A strand at the edge of a protein's sheet poses a double chemical problem: its backbone needs hydrogen-bond partners, while the greasy side chains around it are best shielded from water. This site on phosphoglycerate mutase from Ligilactobacillus offers such a strand, flanked by helices and loops, to a 68-residue minibinder. All structures and binding changes described here are a computational model's predictions, and none is an observation.

Target sequence: MGTIHFYIARHGQTRVNRLARLQGTTDSALTVRGLMNARSLGRRLANVRFNAIFASNLKRTQETADNIIQMNSFPDPPRFFLSDLREFDFGKYEEVRKRSLLPNALWTLGPIQILRTAFGHKHANGLVDLFDRMANDVRLESSEELSQRMRQTLEAIARVYQEGEPNILIVTHGLILSSFIESLGGNVPLLLVKNTDIVRIDYDQEKFMIVNSNSLEKKR

Starting binder: MKGFLAFDDPLSEDITEIFALFHEATHADQMEVRRRHHEWVDQGYKGQELIEALLRLLRAQKARRDAQ

Co-folded model of the target and the binder:
């Protein structure tokens, strides 16, 4: 019936993010900068009435969502924490410094394949699939599985919130959100979706449409 | 502090039914669900046990509302 407005944000900066380490299932508190950026995002959204809030079951998204909604002008909406909004699990690469992975990637794939991944149309999805190939001994999620988790979660929410034009806040993670955006044909920056970036994705007649993405248009 | 519902399990039809029943519940029924959820988690409920407890409560609340 009506269009559903998904406001989808990546959580605020954590200590693991500040140290340039991979963070999937590993959880840590937001930095002071992360908290302040979440509140700043909340002030930008202060006059949007949300019908519900969904975050992952990881504390960094829950803390970000709390700091966003504290700044809102409307009564607090229902709040849900869902495991299917969680980040990609990096397996043995959890908390590894990002730069230390370059030699392994080069030895596993060679410089040509890394270049194709970095400059490909779907480089977030390429990154996800690279981790699965580098892991070799443990299966990780494919880019399709990762983006499909997100898609299926949003579709389930949409089946519940159909009256009017509901606004739904989603607080999730960088790689899952980037992979989902690419699955819709959207463009994601080489450095992916940044902490506290937000994208609006509308859902209507079983179709997702990217409306506005601050992070996707940031290079202007 | 504001209440929340949390699910560590993969999304399922049961969890989706919880969303739907919670969405249509009255404010008073929603507050009861939040309180009972908190109590069950503190008692160690998790996984399917927690999901089934939430569904039973929400379905009972709906049945009472429909009987009026």
């Amino acid at each position: 019936m009506g269009t559903i407005h998904f406001y989808i944000a990546r959580h605020g900066q954590t200590r693991v993010n500040r140290l340039a380490r991979l963070q999937g299932t590993t959880d840590s508190a937001l930095t002071v900068r992360g908290l302040m950026n979440a509140r700043s995002l909340g002030r930008r959204l202060a006059n949007v009435r949300f019908n519900a809030i969904f975050a992952s079951n990881l504390k960094r998204t829950q803390e970000t969502a709390d700091n966003i909604i504290q700044m809102n002008s409307f009564p607090d909406p229902p709040r849900f924490f869902l495991s299917d909004l969680r980040e990609f699990d990096f397996g043995k690469y959890e908390e590894v410094r990002k730069r230390s992975l370059l030699p392994n990637a080069l030895w596993t794939l060679g410089p040509i394949q890394i270049l194709r991944t970095a400059f490909g149309h779907k480089h977030a999805n390429g990154l996800v699939d690279l981790f699965d190939r580098m892991a070799n001994d443990v299966r990780l999620e494919s880019s399709e599985e990762l983006s499909q988790r997100m898609r299926q979660t949003l579709e389930a929410i949409a089946r519940v919130y159909q009256e009017g034009e509901p606004n739904i806040l989603i607080v999730t993670h960088g790689l899952i959100l980037s992979s989902f955006i690419e699955s819709l044909g959207g463009n994601v920056p080489l450095l992916l979706v940044k902490n506290t970036d937000i994208v609006r994705i509308d859902y209507d007649q079983e179709k997702f449409m990217i409306v506005n993405s601050n992070s996707l248009e940031k290079k202007r | 502090m504001k209440g929340f519902l949390a699910f560590d399990d993969p999304l399922s039809e049961d969890i989706t039914e919880i969303f739907a029943l919670f969405h249509e519940a009255t404010h008073a029924d929603q507050m009861e669900v939040r309180r009972r959820h908190h109590e069950w988690v503190d008692q160690g409920y998790k996984g399917q046990e927690l999901i089934e407890a939430l569904l039973r409560l929400l379905r009972a609340q709906k049945a009472r509302r429909d009987a009026q």

At the outset, the binder's L5 and F7 pair backbone to backbone with the target's R79, F81 and S83. The binder's first helix lays F19, F22 and H23 across a patch that includes the target's F54, F80, L82 and V160. Each mutant is compared with the working design, the best so far.

## F7Y

What does F7Y do in the binder's strand? Predicted binding is far weaker, and the mutant cannot be placed reliably. F7 rests against the target's L82, so the added hydroxyl may be crowded or poorly solvated there.

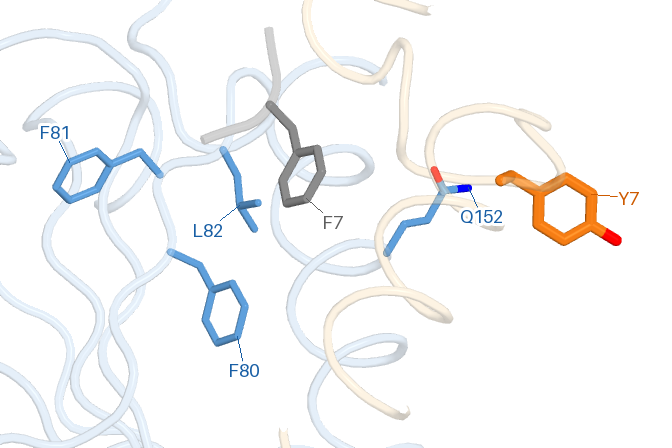
F7Y overlaid on the earlier pose near the target's F80, F81 and L82, with the old side chain gray, the new one orange and target residues blue. Only one of the repeated predictions is pictured each time, with dashes for its possible hydrogen bonds; a bond that most other predictions lack is treated as absent in the text.

## F19I

How does F19I fare in the first helix? It ranks about the same and is not kept. Isoleucine loses the ring's contact with the target's L82 but still meets F54, F80 and V160, which apparently suffices.

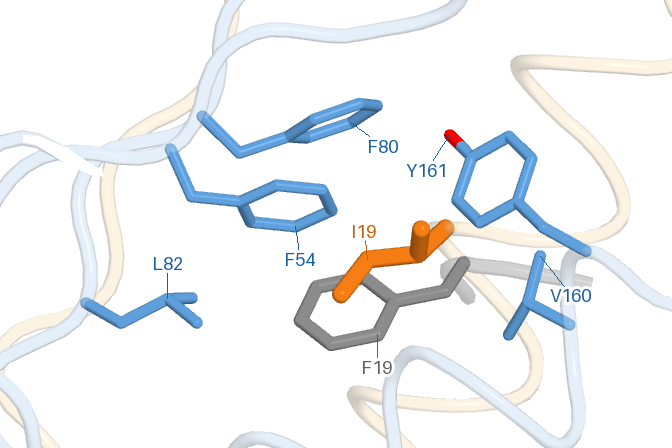
F19I with the target's F54, F80, L82, V160 and Y161.

## A6L

What comes of enlarging a strand residue with A6L? Predicted binding is essentially unchanged, and alanine stays. Both side chains lean on the target's F81, and the extra carbons find no new partner.

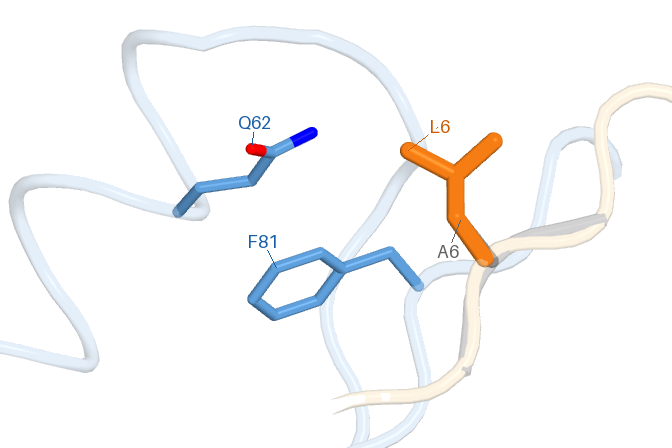
A6L beside the target's Q62 and F81.

## F7Y and H23Y

What happens when F7Y is combined with H23Y? The mutant ranks far worse, with no dependable placement. F7Y does this alone, so the result says little about tyrosine at binder position 23, where histidine meets the target's V160 and Y161.

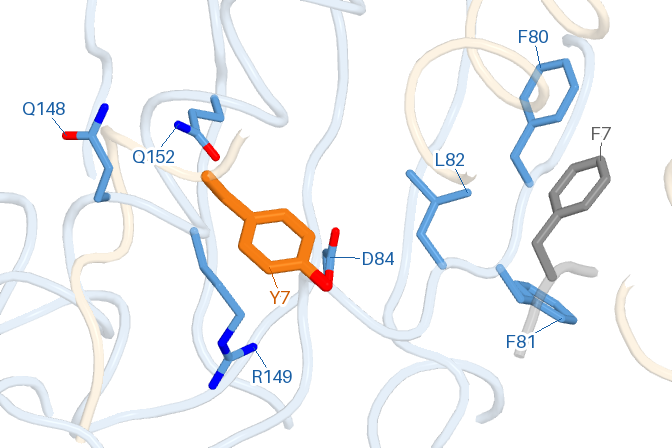
F7Y overlaid on the earlier pose, with target residues including F80, F81, L82 and D84.

## T16V

What is the effect of T16V in the first helix? It is predicted to stabilize the complex and joins the working design. Threonine grazes the target's A156 and V160, and valine also brushes R159. Swapping a hydroxyl for a methyl plausibly suits this largely nonpolar spot, though the contacts remain light.

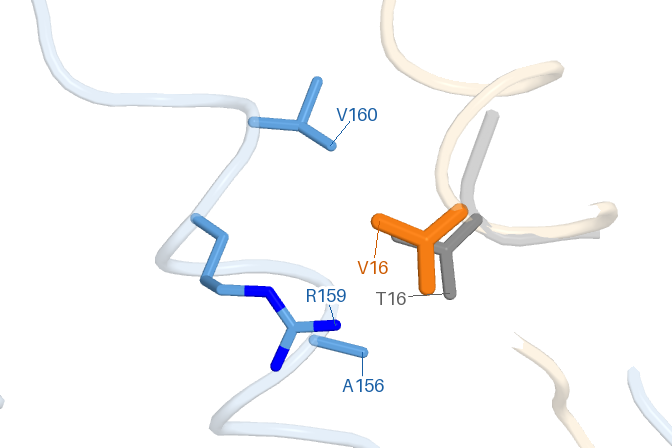
T16V near the target's A156, R159 and V160.

## D9L and P10H

How does the loop after the strand respond to D9L with P10H? Predicted binding is much weaker, and the mutant's placement is uncertain. In the working design, D9 makes a backbone hydrogen bond to the target's S83, while P10 skims S83 and D84. Losing proline's rigidity could unsettle the loop, but the changes are not separated.

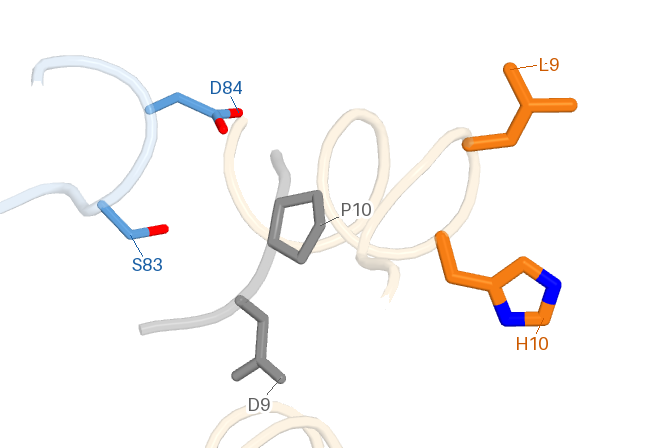
D9L and P10H overlaid on the earlier pose by the target's S83 and D84.

## D9P and E32R

What about D9P together with E32R? The pair is predicted to destabilize the complex. The backbone hydrogen bond from position 9 to the target's S83 disappears, as does the bond from the binder's D8 to the target's N57. Proline, which lacks an amide hydrogen and restricts the backbone, is a plausible cause. Position 32, in the second helix, has no lasting target contact either way, though an indirect effect is possible.

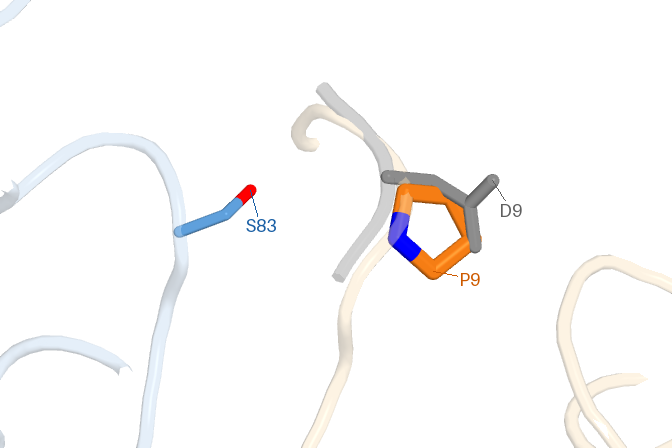
D9P next to the target's S83.

## K2V

What does K2V do near the binder's N-terminus? It ranks far worse, and no trustworthy arrangement emerges. K2 forms a salt bridge with the target's D76 in the starting design, but in the working design it lies near the like-charged R79. Removing that charge might seem helpful, so these contacts do not explain the loss.

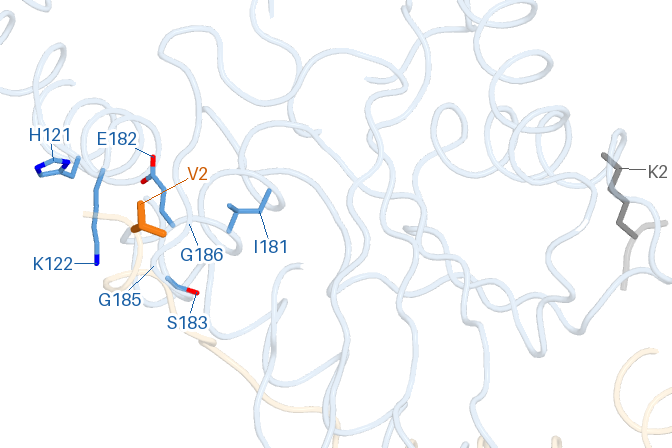
K2V overlaid on the earlier pose, with target residues including H121, K122 and E182.

## F7K

How does the strand take a positive charge, through F7K? Predicted binding is far weaker, with the binder's position left unresolved. Lysine is a flexible, charged substitute for the ring against the target's L82, and probably a poor match for that greasy neighbour.

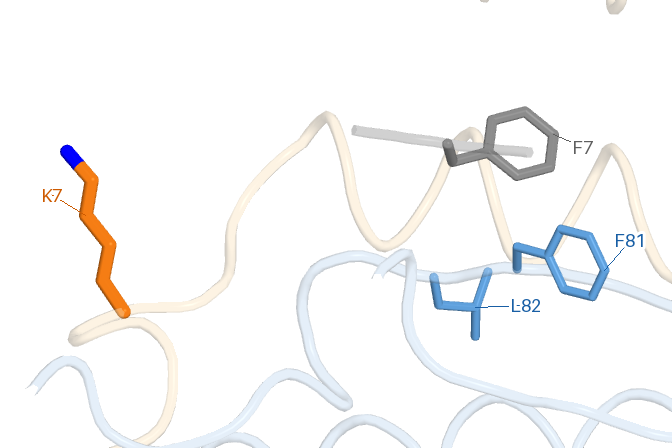
F7K overlaid on the earlier pose at the target's F81 and L82.

## F7A

And what of a small side chain, with F7A? This too ranks far worse and cannot be placed with confidence. Alanine can make the same backbone bonds but offers little to the target's L82. Together with tyrosine and lysine, it suggests that position 7 needs bulk without a polar tip.

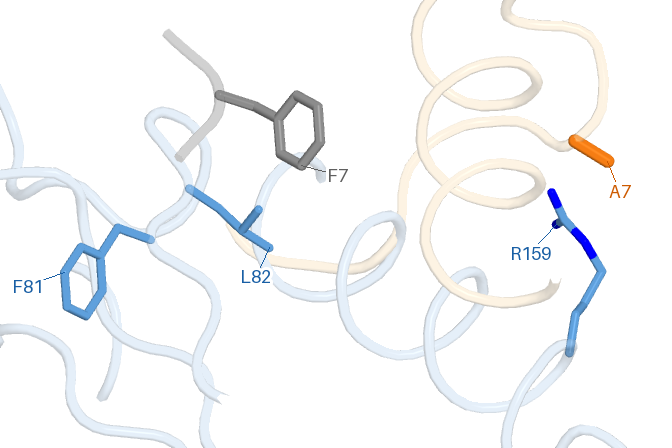
F7A overlaid on the earlier pose, with the target's F81, L82 and R159.

## F19G

What follows from removing a side chain with F19G? The change is predicted to destabilize the complex greatly, leaving no reliable fit. Glycine cannot cover the target's F54, F80, L82 and V160, and it tends to loosen helices. Since isoleucine is tolerated, the need seems to be hydrophobic bulk, aromatic or otherwise.

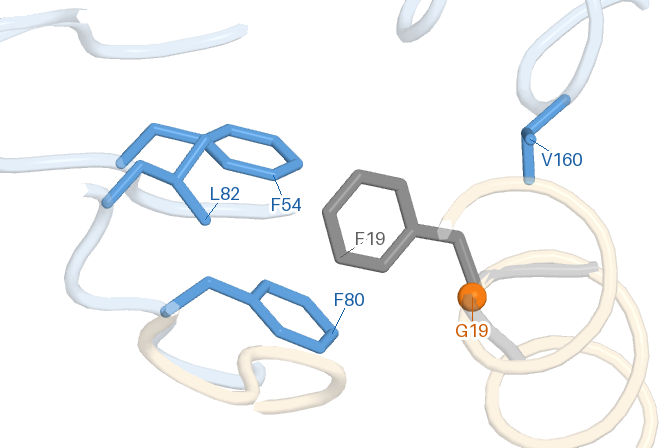
F19G overlaid on the earlier pose amid the target's F54, F80, L82 and V160.

## G3Y

What does G3Y bring to the N-terminal loop? Predicted binding holds level, and the change is set aside. Like glycine, tyrosine has only glancing contact with the target's R79, so its ring seems to go unused.

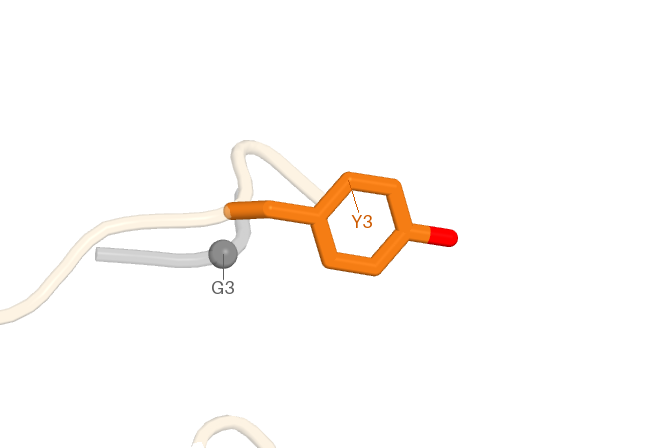
G3Y, with no target residue near enough to be drawn.

## H23K

How does H23K play out in the first helix? Predicted binding is stronger, and the working design now carries it alongside T16V. Lysine keeps histidine's contacts with the target's V160 and Y161 and adds a hydrogen bond to the backbone of V160. Its carbon chain probably serves as a nonpolar surface while its amine reaches a carbonyl at the end of the target's helix.

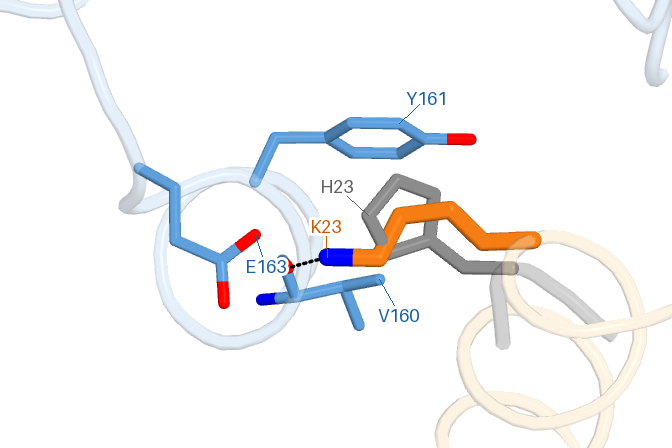
H23K beside the target's V160, Y161 and E163.

## A6H

What difference does A6H make? The ranking hardly moves, so alanine remains. Histidine trades contact with the target's F81 for contact with N57. As with leucine, a larger side chain seems to fit without adding anything.

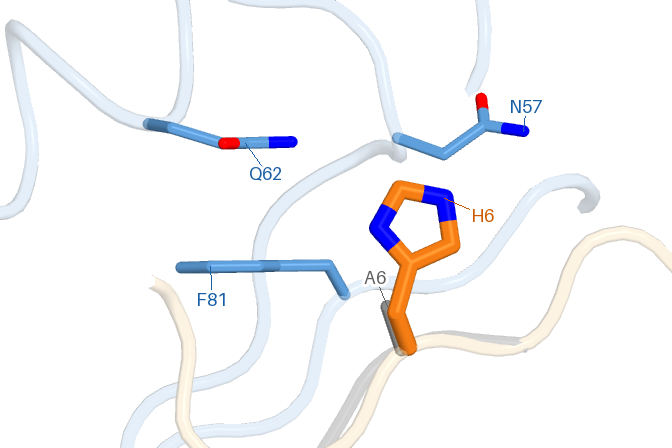
A6H among the target's N57, Q62 and F81.

## G3R and R34Y

What results from pairing G3R with R34Y? The mutant ranks far better, and both changes enter the working design. Position 3 still only grazes the target's R79. In the second helix, R34 brushes the target's P78, whereas Y34 lightly meets P77, P78 and R79. An aromatic ring may suit those prolines, and removing a positive charge near R79 may help. Such faint contacts do not account for so large a gain, however, and neither change is tested alone.

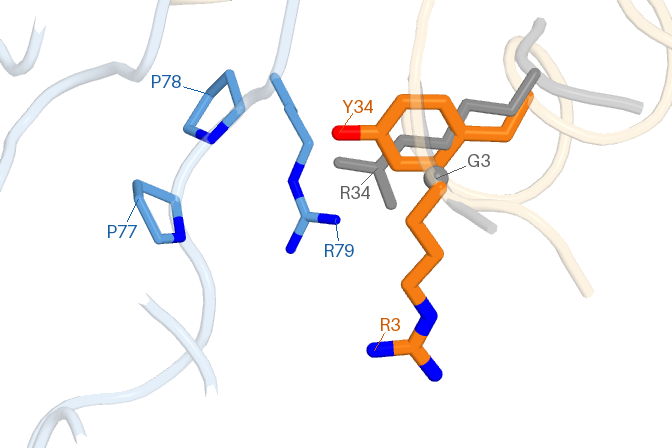
G3R and R34Y with the target's P77, P78 and R79.

## D9I

How does D9I fare on its own? Predicted binding is about the same, and aspartate stays. Isoleucine preserves the backbone hydrogen bond to the target's S83. Nearby, the binder's F7 gains a backbone bond to the target's N57 while D8 loses its own to S83. Tolerance of a greasy residue here casts suspicion on P10H in the earlier pair, without proving it responsible.

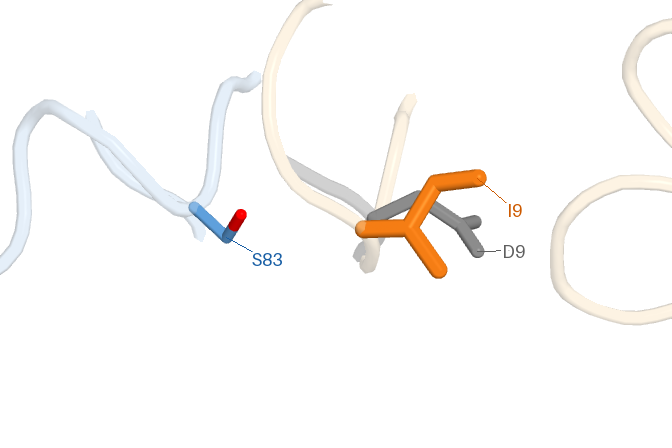
D9I at the target's S83.

## R3Q and F4T

What happens with R3Q plus F4T? Together they are predicted to destabilize the complex severely. Glutamine skims the target's R79 as arginine does, and threonine keeps F4's contacts with R79 and F81 while adding F80. A small polar side chain may cover that surface less well than a ring, but losing R3 could also matter.

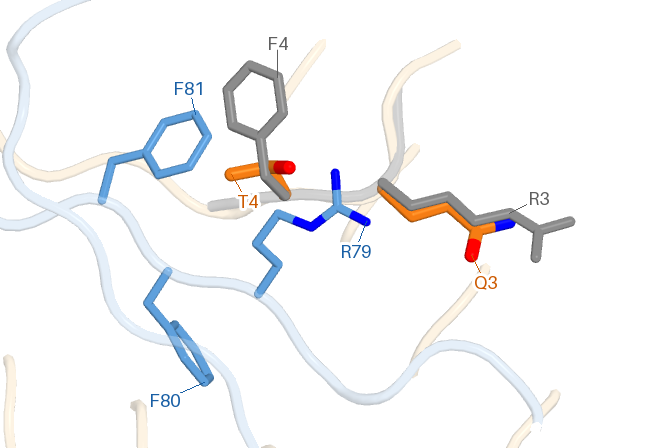
R3Q and F4T along the target's R79, F80 and F81.

## D9K

What does reversing a charge with D9K do? The mutant ranks level with the working design and is not adopted. The backbone hydrogen bond to the target's S83 survives. With aspartate, isoleucine and lysine all comparable, position 9 appears to contribute mainly through its backbone.

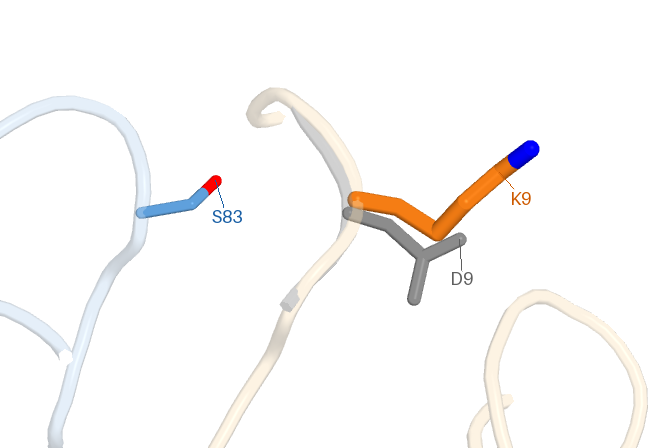
D9K alongside the target's S83.

## What this target asks of a binder

The best design overall carries G3R, T16V, H23K and R34Y. It ranks far better than the start, and its interface is modelled with confidence.

Final binder: MKRFLAFDDPLSEDIVEIFALFKEATHADQMEVYRRHHEWVDQGYKGQELIEALLRLLRAQKARRDAQ

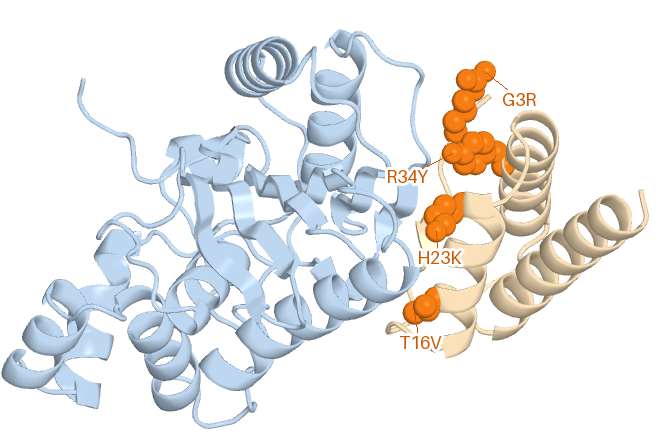
The final complex, with the target pale blue, the binder pale orange and side chains that differ from the start as orange spheres.

The predictions favor a strand in which binder positions 5 and 7 pair with the backbone of the target's R79, F81 and S83, followed by a loop that hydrogen-bonds to N57, S83 and D84. Phenylalanine is preferred at 7, against the target's L82, and a large hydrophobic residue at 19, over F54, F80 and V160. Valine at 16 and lysine at 23 suit the target's helix around V160. The binder's F22 on the target's P78 and F80, and a salt bridge from its E13 to R159, also feature, though neither is probed.

R3 and Y34 are best kept as a pair, along with K2 and F4. Positions 6 and 9 allow some variety. The predictions argue against polar or small residues at 7 and glycine at 19 and, less certainly, against introducing proline at 9 or removing it from 10.